# Nanobody design against a DUF4258 domain-containing protein

The target is a bacterial DUF4258 domain-containing protein: MVKRKSLRPAKEPNLMQKIRVALASGDYLDTVHASERQAERNITAPEYEYVLKHGWHEASKDRLDESYDAWNYAIRGRTLEQRELRVIVSFDPAGLLIITVIDLEVA

The starting nanobody, numbered sequentially along its chain: QVQLQESGGGLVQAGGSLRLSCAVSGITDGKYFGYWYRQAPGKQRELVAIILTSGGANYADSAKGRFTISRDNTKNTVYLQMDNLKPEDTAVYYCNALHGGVKYWGQGTQVTVSS

Predicted complex (target, then binder):
Amino acid sequence: MVKRKSLRPAKEPNLMQKIRVALASGDYLDTVHASERQAERNITAPEYEYVLKHGWHEASKDRLDESYDAWNYAIRGRTLEQRELRVIVSFDPAGLLIITVIDLEVA
Amino acid sequence: QVQLQESGGGLVQAGGSLRLSCAVSGITDGKYFGYWYRQAPGKQRELVAIILTSGGANYADSAKGRFTISRDNTKNTVYLQMDNLKPEDTAVYYCNALHGGVKYWGQGTQVTVSS
Repeated sequence: MVKRKSLRPAKEPNLMQKIRVALASGDYLDTVHASERQAERNITAPEYEYVLKHGWHEASKDRLDESYDAWNYAIRGRTLEQRELRVIVSFDPAGLLIITVIDLEVA
Repeated sequence: QVQLQESGGGLVQAGGSLRLSCAVSGITDGKYFGYWYRQAPGKQRELVAIILTSGGANYADSAKGRFTISRDNTKNTVYLQMDNLKPEDTAVYYCNALHGGVKYWGQGTQVTVSS
């Protein structure tokens, strides 16, 4: 099997710091999909914000969204109640986008 | 100070179209998330569409395929093109902008779709 080289934009340097800055300034939004997943799993904004602040970059789960030529980054961690979440984020010039929130305890 | 002014609402027959406009003033760098919400009488306010600084759009299921959100950064204006309108689309439509951690609301514009 031949591994294919692809043209990709560079990933964000200092990803976790950029996320924390966006959360602190309030320059972030839930997409419609992220909001629907939150409702399905009873995941609250404080819960996924905690994971974004204190979790780790699960780089193997990053995916390039070719429609926007932009990386979706996976941030993994546990809430204070010990729920394990994967939060998928991306960036816009206006701030951080919450693409989806995955409850890993249910999967 | 940031101000949002909606326009373009009105009365339209089912199957018709309207284009809503939202003039955004006070955000000179153009870096904001734009939104359209709507609220029908007796119902909760619901998100219709989001537009990113880049022009990327995100839609609620109720709007997909019939509504198009867009923005013109030279006029600092956000639009909602609504096609194939139905009586259940009757609502007050609100424009929002999220900038600098603050969500700004317009006054709303009434859309009424007659059968």

All the structures and outcomes here come from computation, and none is an experimental measurement.

## CDR3 and the target's Gly26 to Tyr28

We begin with G101Y. In the nanobody's CDR3, Gly101 makes a backbone hydrogen bond to the target's Asp27. With tyrosine there, predicted binding is far weaker than for the starting design. The variant cannot be placed reliably on the target, so we have no new contacts to examine. A loop lying this close may need glycine's small size or its backbone freedom.

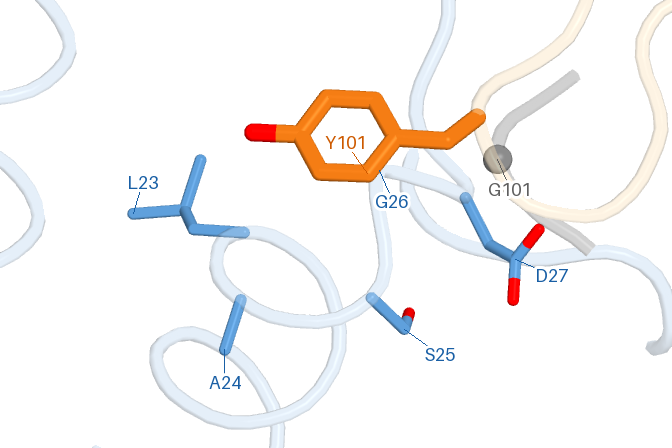
The G101Y edit beside target residues Leu23 to Asp27, with the old side chain in gray, the new one in orange and the target in blue. Only one of the repeated predictions is pictured each time, with dashes for its possible hydrogen bonds; the text counts only contacts that most of the models share.

In the same loop, L98M replaces a leucine that only grazes the target's Gly26 and Tyr28. This variant also underperforms badly in silico, and its position on the target is uncertain. Such light contacts hardly explain the drop, though leucine's branched shape might support the loop in a way that flexible methionine cannot.

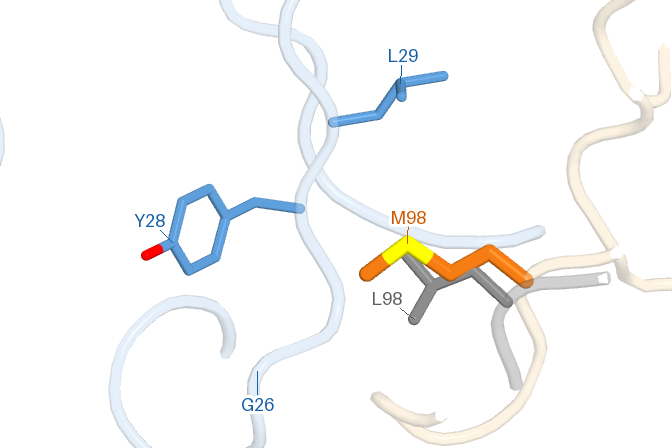
L98M with the target's Gly26, Tyr28 and Leu29.

## CDR2 and its neighbours

Now take S54T, in CDR2, where the serine's backbone hydrogen-bonds to the target's Asp92. The variant comes out ahead in the prediction and becomes the best design so far. Thr54 itself loses that bond and merely brushes Tyr68, Asp92 and Pro93. Elsewhere, the binder's Thr53 settles against Asp92 and Ala94, and its Leu98 against Tyr28, while its Phe33 leaves Tyr28. The added methyl group may therefore help indirectly, by adjusting how the binder sits.

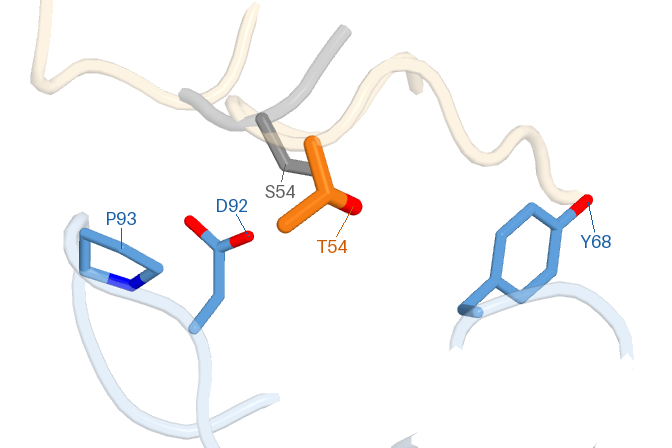
S54T with the target's Tyr68, Asp92 and Pro93.

Further along CDR2 we have N58D. Asn58 began with a hydrogen bond to the backbone of the target's Val32, but has no stable contact in the best design so far. Predicted binding is essentially unchanged, and the edit is not kept. The aspartate does rest against Val32 and hydrogen-bond to the backbone of Val32 and His33. Perhaps the cost of taking a charged group out of water offsets those bonds.

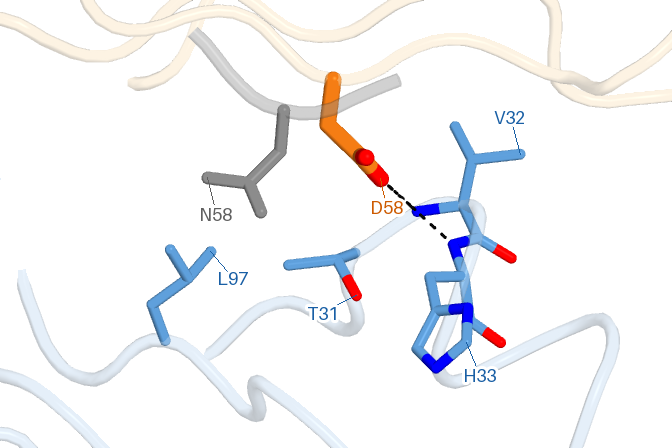
N58D with the target's Thr31, Val32, His33 and Leu97.

K31D reverses a charge in CDR1, at a lysine that lightly touches the target's Pro93 and Ala94. The variant falls far behind in the prediction, with no dependable binding arrangement. One possible reason is that it brings a negative charge toward the loop carrying the target's Asp92. It also removes the long hydrocarbon stem that could lie against the proline.

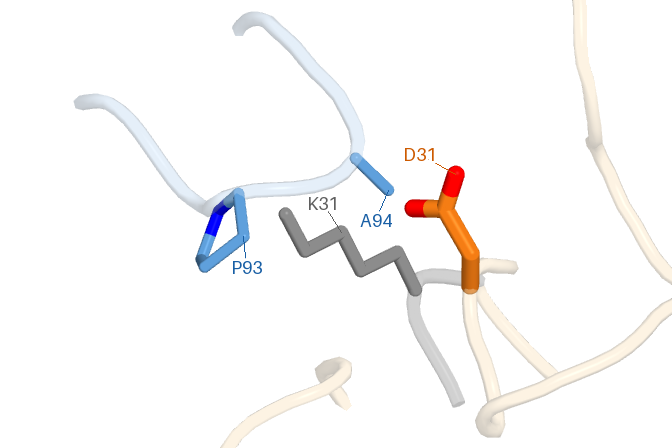
K31D with the target's Pro93 and Ala94.

L98I changes the branching of a CDR3 leucine that now rests on the target's Tyr28 and Leu29. Predicted binding is much weaker. Isoleucine keeps only Leu29, the binder shifts, and its Thr53 stops nestling against Asp92 and Ala94. Taken with the methionine variant, this suggests that the site needs leucine's particular shape as well as its hydrophobicity.

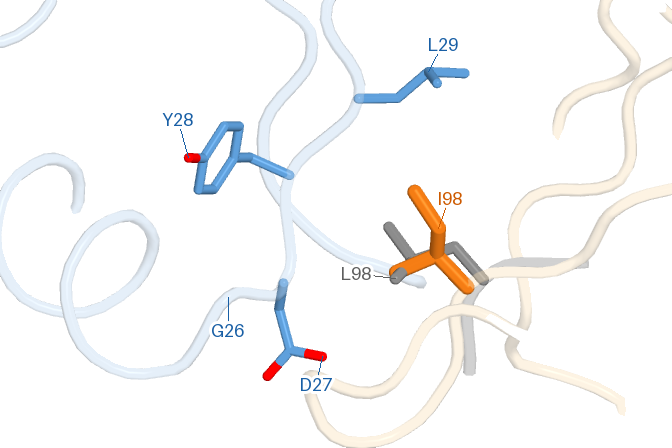
L98I with target residues Gly26 to Leu29.

The next variant combines T53A, N58D and Y59I in CDR2. Thr53 hydrogen-bonds to the target's Asp92 through both backbone and side chain, and lies against Asp92 and Ala94. Neither Asn58 nor Tyr59 has a lasting target contact. The combination outperforms the best design so far in silico, and all three edits are carried forward.

Ala53 keeps the backbone bond and meets Pro93. Its neighbour Thr54 now bonds to Asp92 through both backbone and side chain, and also leans on Pro93. Asp58 again touches Val32 and bonds to the backbone of Val32 and His33, while Ile59 just skims Val32. A smaller residue at 53 may let Thr54 move into place, but no edit can be credited individually, and N58D alone made no difference.

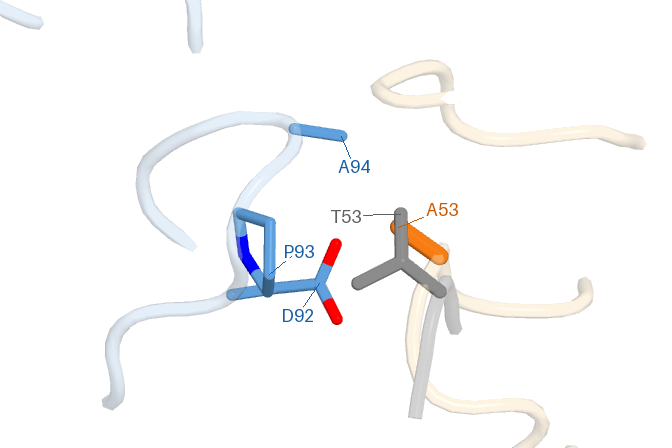
T53A with the target's Asp92, Pro93 and Ala94.

## The hydrophobic patch at the target's Leu29 and Leu97

Y35F removes the hydroxyl from a binder tyrosine that lies against the target's Leu29. The variant comes out behind in the prediction. Phenylalanine still reaches Leu29, but the binder's Asp58 no longer rests on Val32 or bonds to the His33 backbone. The hydroxyl may help hold this part of the binder in position, although it has no target hydrogen bond that would explain the result directly.

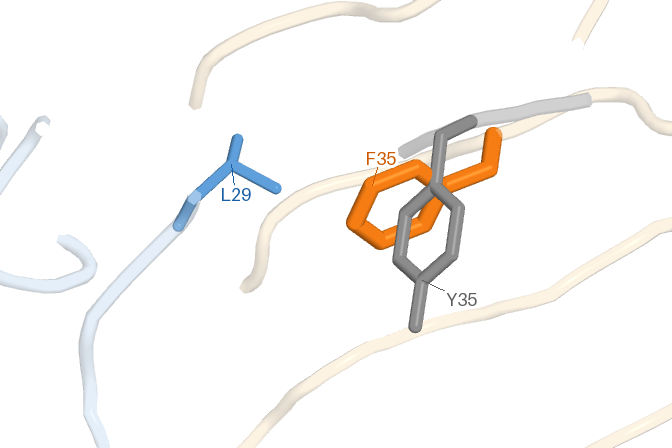
Y35F with the target's Leu29.

With L52T, a CDR2 leucine that contacts the target's Leu97 becomes smaller and more polar. Predicted binding is stronger, and this variant becomes the best design so far. Thr52 retains Leu97, and also lies against Asp92 and hydrogen-bonds to it. Threonine seems well suited to this boundary, since it offers a methyl group to a hydrophobic neighbour and a hydroxyl to an acidic one.

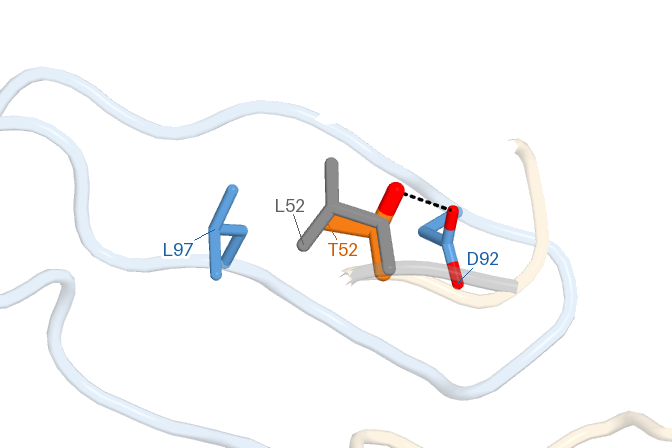
L52T with the target's Asp92 and Leu97.

Now consider Y32T, F33W and G101H together. In CDR1, Tyr32 has only a glancing contact with the target's Ala94, whereas Phe33 nestles among Leu29, Asp92, Ala94, Gly95 and Leu97. In CDR3, Gly101 has its backbone bond to Asp27. The variant underperforms by a wide margin in silico and finds no trustworthy placement. Tryptophan could overfill the phenylalanine's site, and histidine could crowd CDR3 as tyrosine may have done, but we cannot separate the three edits.

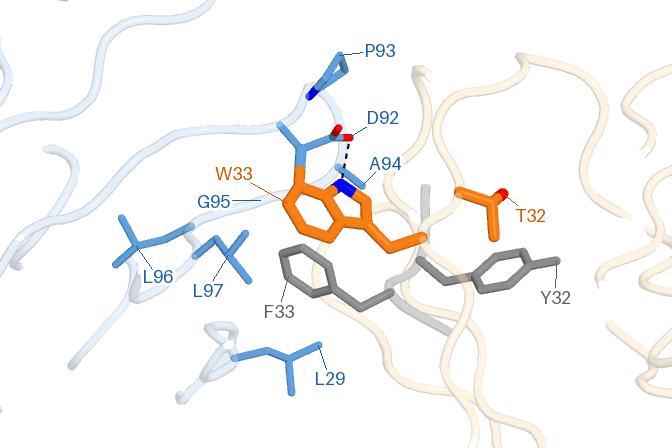
F33W and Y32T with the target's Leu29 and residues Asp92 to Leu97.

## The target's loops at Pro93 and Asp27

A53N puts an amide where the binder's alanine touches the target's Pro93 and makes a backbone bond to Asp92. Predicted binding becomes far weaker. Asn53 preserves both interactions and even adds Ala94, and the binder's Phe33 regains Tyr28. However, the binder loses close contacts from Lys31 to Pro93, from Thr52 to Asp92 and from Asp58 to Thr31. The larger side chain probably fits only at its neighbours' expense.

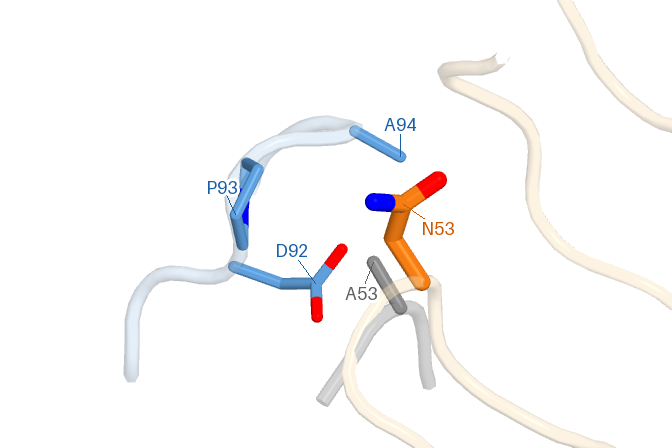
A53N with the target's Asp92, Pro93 and Ala94.

G101S adds a small side chain to the CDR3 glycine whose backbone bonds to the target's Asp27. In the prediction, it comes out far behind. Ser101 keeps that bond and touches Ser25, and the binder's Phe33 picks up Tyr28. But the binder's Gly100 loses its own backbone bond to Asp27, and Leu98 comes away from Tyr28. Even serine appears to disturb the loop, which supports the idea that this position needs glycine.

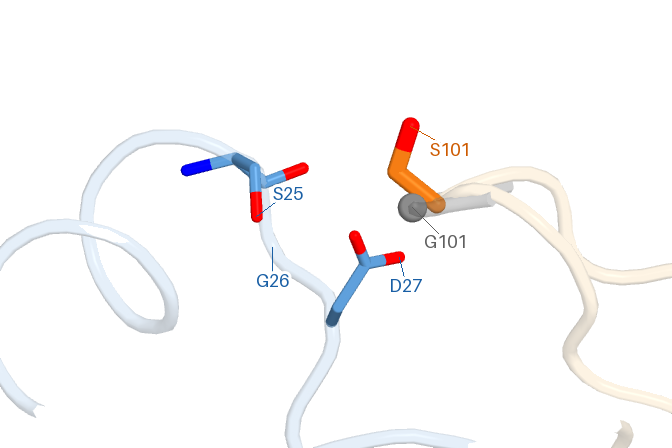
G101S with the target's Ser25, Gly26 and Asp27.

A53K introduces a long, positive side chain at the alanine that touches the target's Pro93 and bonds through its backbone to Asp92. The variant underperforms severely in silico, and no reliable complex emerges. Lysine might seem a natural partner for the aspartate, but there is probably too little room. As with asparagine, a side chain that reaches further than alanine or threonine appears hard to accommodate.

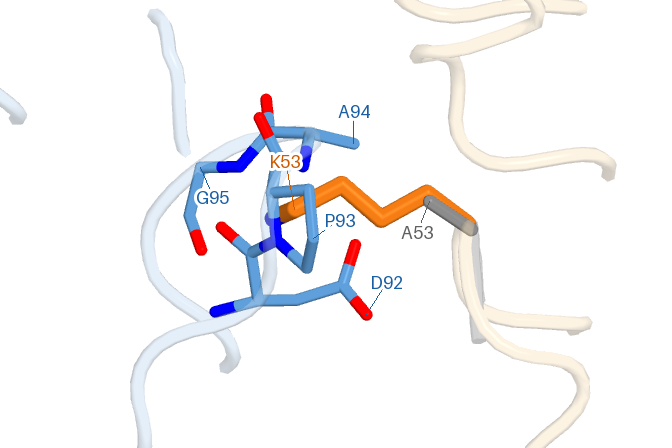
A53K laid onto the earlier design's pose, with target residues Asp92 to Gly95.

K31R exchanges one positive residue for another where the binder's lysine now lies against the target's Pro93. The variant comes out about level in the prediction, and lysine stays. Arginine makes the same contact with Pro93. Given the aspartate result, this position seems to suit a long, positive side chain, though we cannot tell whether length or charge matters more.

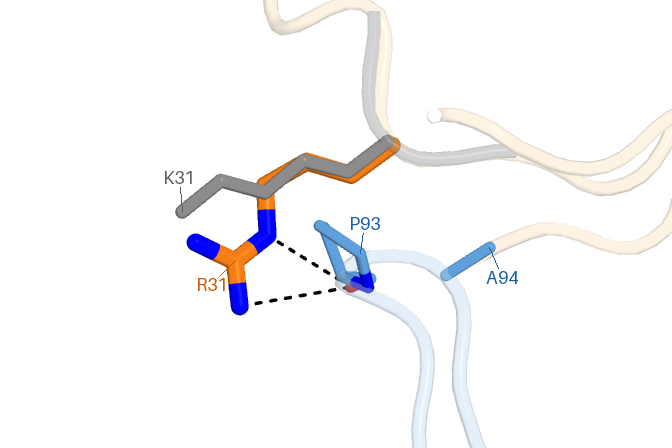
K31R with the target's Pro93 and Ala94.

## The hydrogen bonds and the surrounding fit

Here T52M, T54I and L98V arrive together. Both threonines hydrogen-bond to the target's Asp92, with Thr52 also contacting Leu97 and Thr54 contacting Pro93. The binder's Leu98 lies against Tyr28 and Leu29. Predicted binding is much weaker for this combination.

Met52 retains only Leu97, Ile54 retains only its backbone bond to Asp92, and Val98 has no persistent target contact. The binder's Asp58 also leaves Thr31, and its Asp61 loses a backbone bond to Glu36. Removing the hydroxyls around Asp92 and shortening residue 98 could both contribute, in proportions we cannot judge.

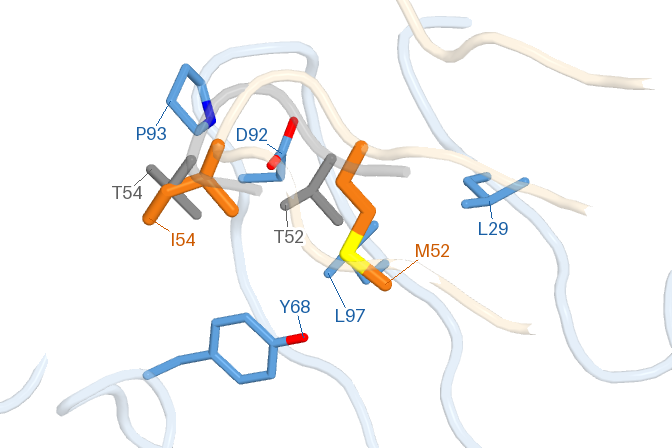
T54I and T52M with the target's Leu29, Tyr68, Asp92, Pro93 and Leu97.

We return to G101Y, this time with the remodelled CDR2 in place and Gly101 still bonded to the target's Asp27. The variant lands far behind the best design so far in the prediction, again without a credible placement. The CDR2 edits apparently do nothing to make CDR3 more tolerant of a bulky residue.

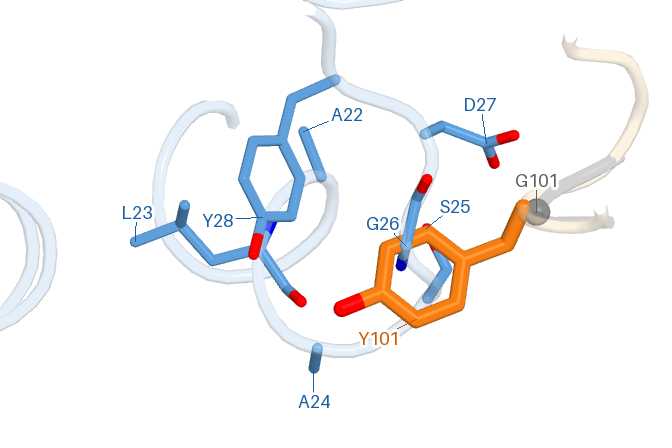
G101Y laid onto the earlier design's pose, with target residues Ala22 to Tyr28.

F33Y adds a hydroxyl to the binder ring that sits among the target's Leu29, Asp92, Ala94, Gly95 and Leu97. It underperforms heavily in silico, and the binding arrangement is left unresolved. The likely explanation is a snug, largely nonpolar site where the hydroxyl finds neither space nor a well-placed partner.

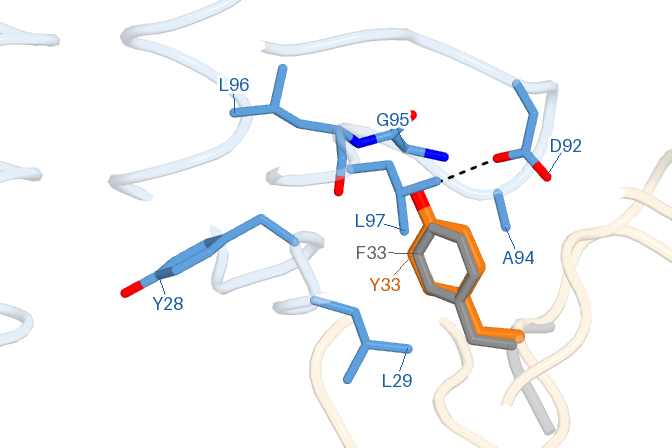
F33Y with the target's Tyr28, Leu29, Asp92 and residues Ala94 to Leu97.

## The interface as a whole

The best design overall carries L52T, T53A, S54T, N58D and Y59I, all in CDR2. Its predicted binding is far stronger than that of the starting nanobody, and its interface is modelled with confidence.

Its sequence is: QVQLQESGGGLVQAGGSLRLSCAVSGITDGKYFGYWYRQAPGKQRELVAIITATGGADIADSAKGRFTISRDNTKNTVYLQMDNLKPEDTAVYYCNALHGGVKYWGQGTQVTVSS

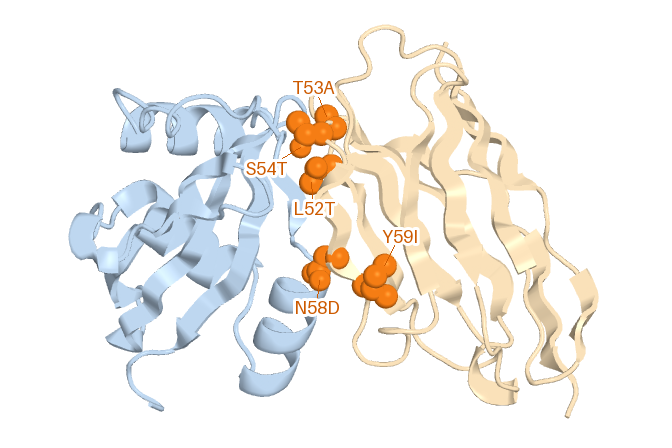
The whole final complex, with the target in pale blue, the binder in pale orange and the side chains that differ from the start as orange spheres.

So what does this target want from a binder? Around its Asp92 and Pro93, the predictions favor a compact CDR2 rich in hydrogen bonds, with threonine at binder positions 52 and 54 and a small alanine between them. They also favor a long, positive lysine or arginine at binder position 31, against Pro93.

On the target's Leu29 and Leu97 patch, the predictions favor phenylalanine at binder position 33, with Tyr35 beside Leu29 and Leu98 spanning Tyr28 and Leu29. The binder's Gly100 and Gly101 bring their backbones up to Asp27. At the target's Val32 and His33, the binder's Asp58 supplies hydrogen bonds, although it brings no predicted gain alone. The binder's Leu47, Ile50 and Asp61 also contact the target but were never varied, and Asp61 sits close to the like-charged Glu36.

The predictions argue against replacing the binder's Gly101, placing asparagine or lysine at 53, placing aspartate at 31, or combining nonpolar replacements at 52 and 54 with a shorter residue at 98. They also disfavor seemingly conservative swaps at Phe33, Tyr35 and Leu98, where a single hydroxyl or a change in branching is enough to weaken predicted binding.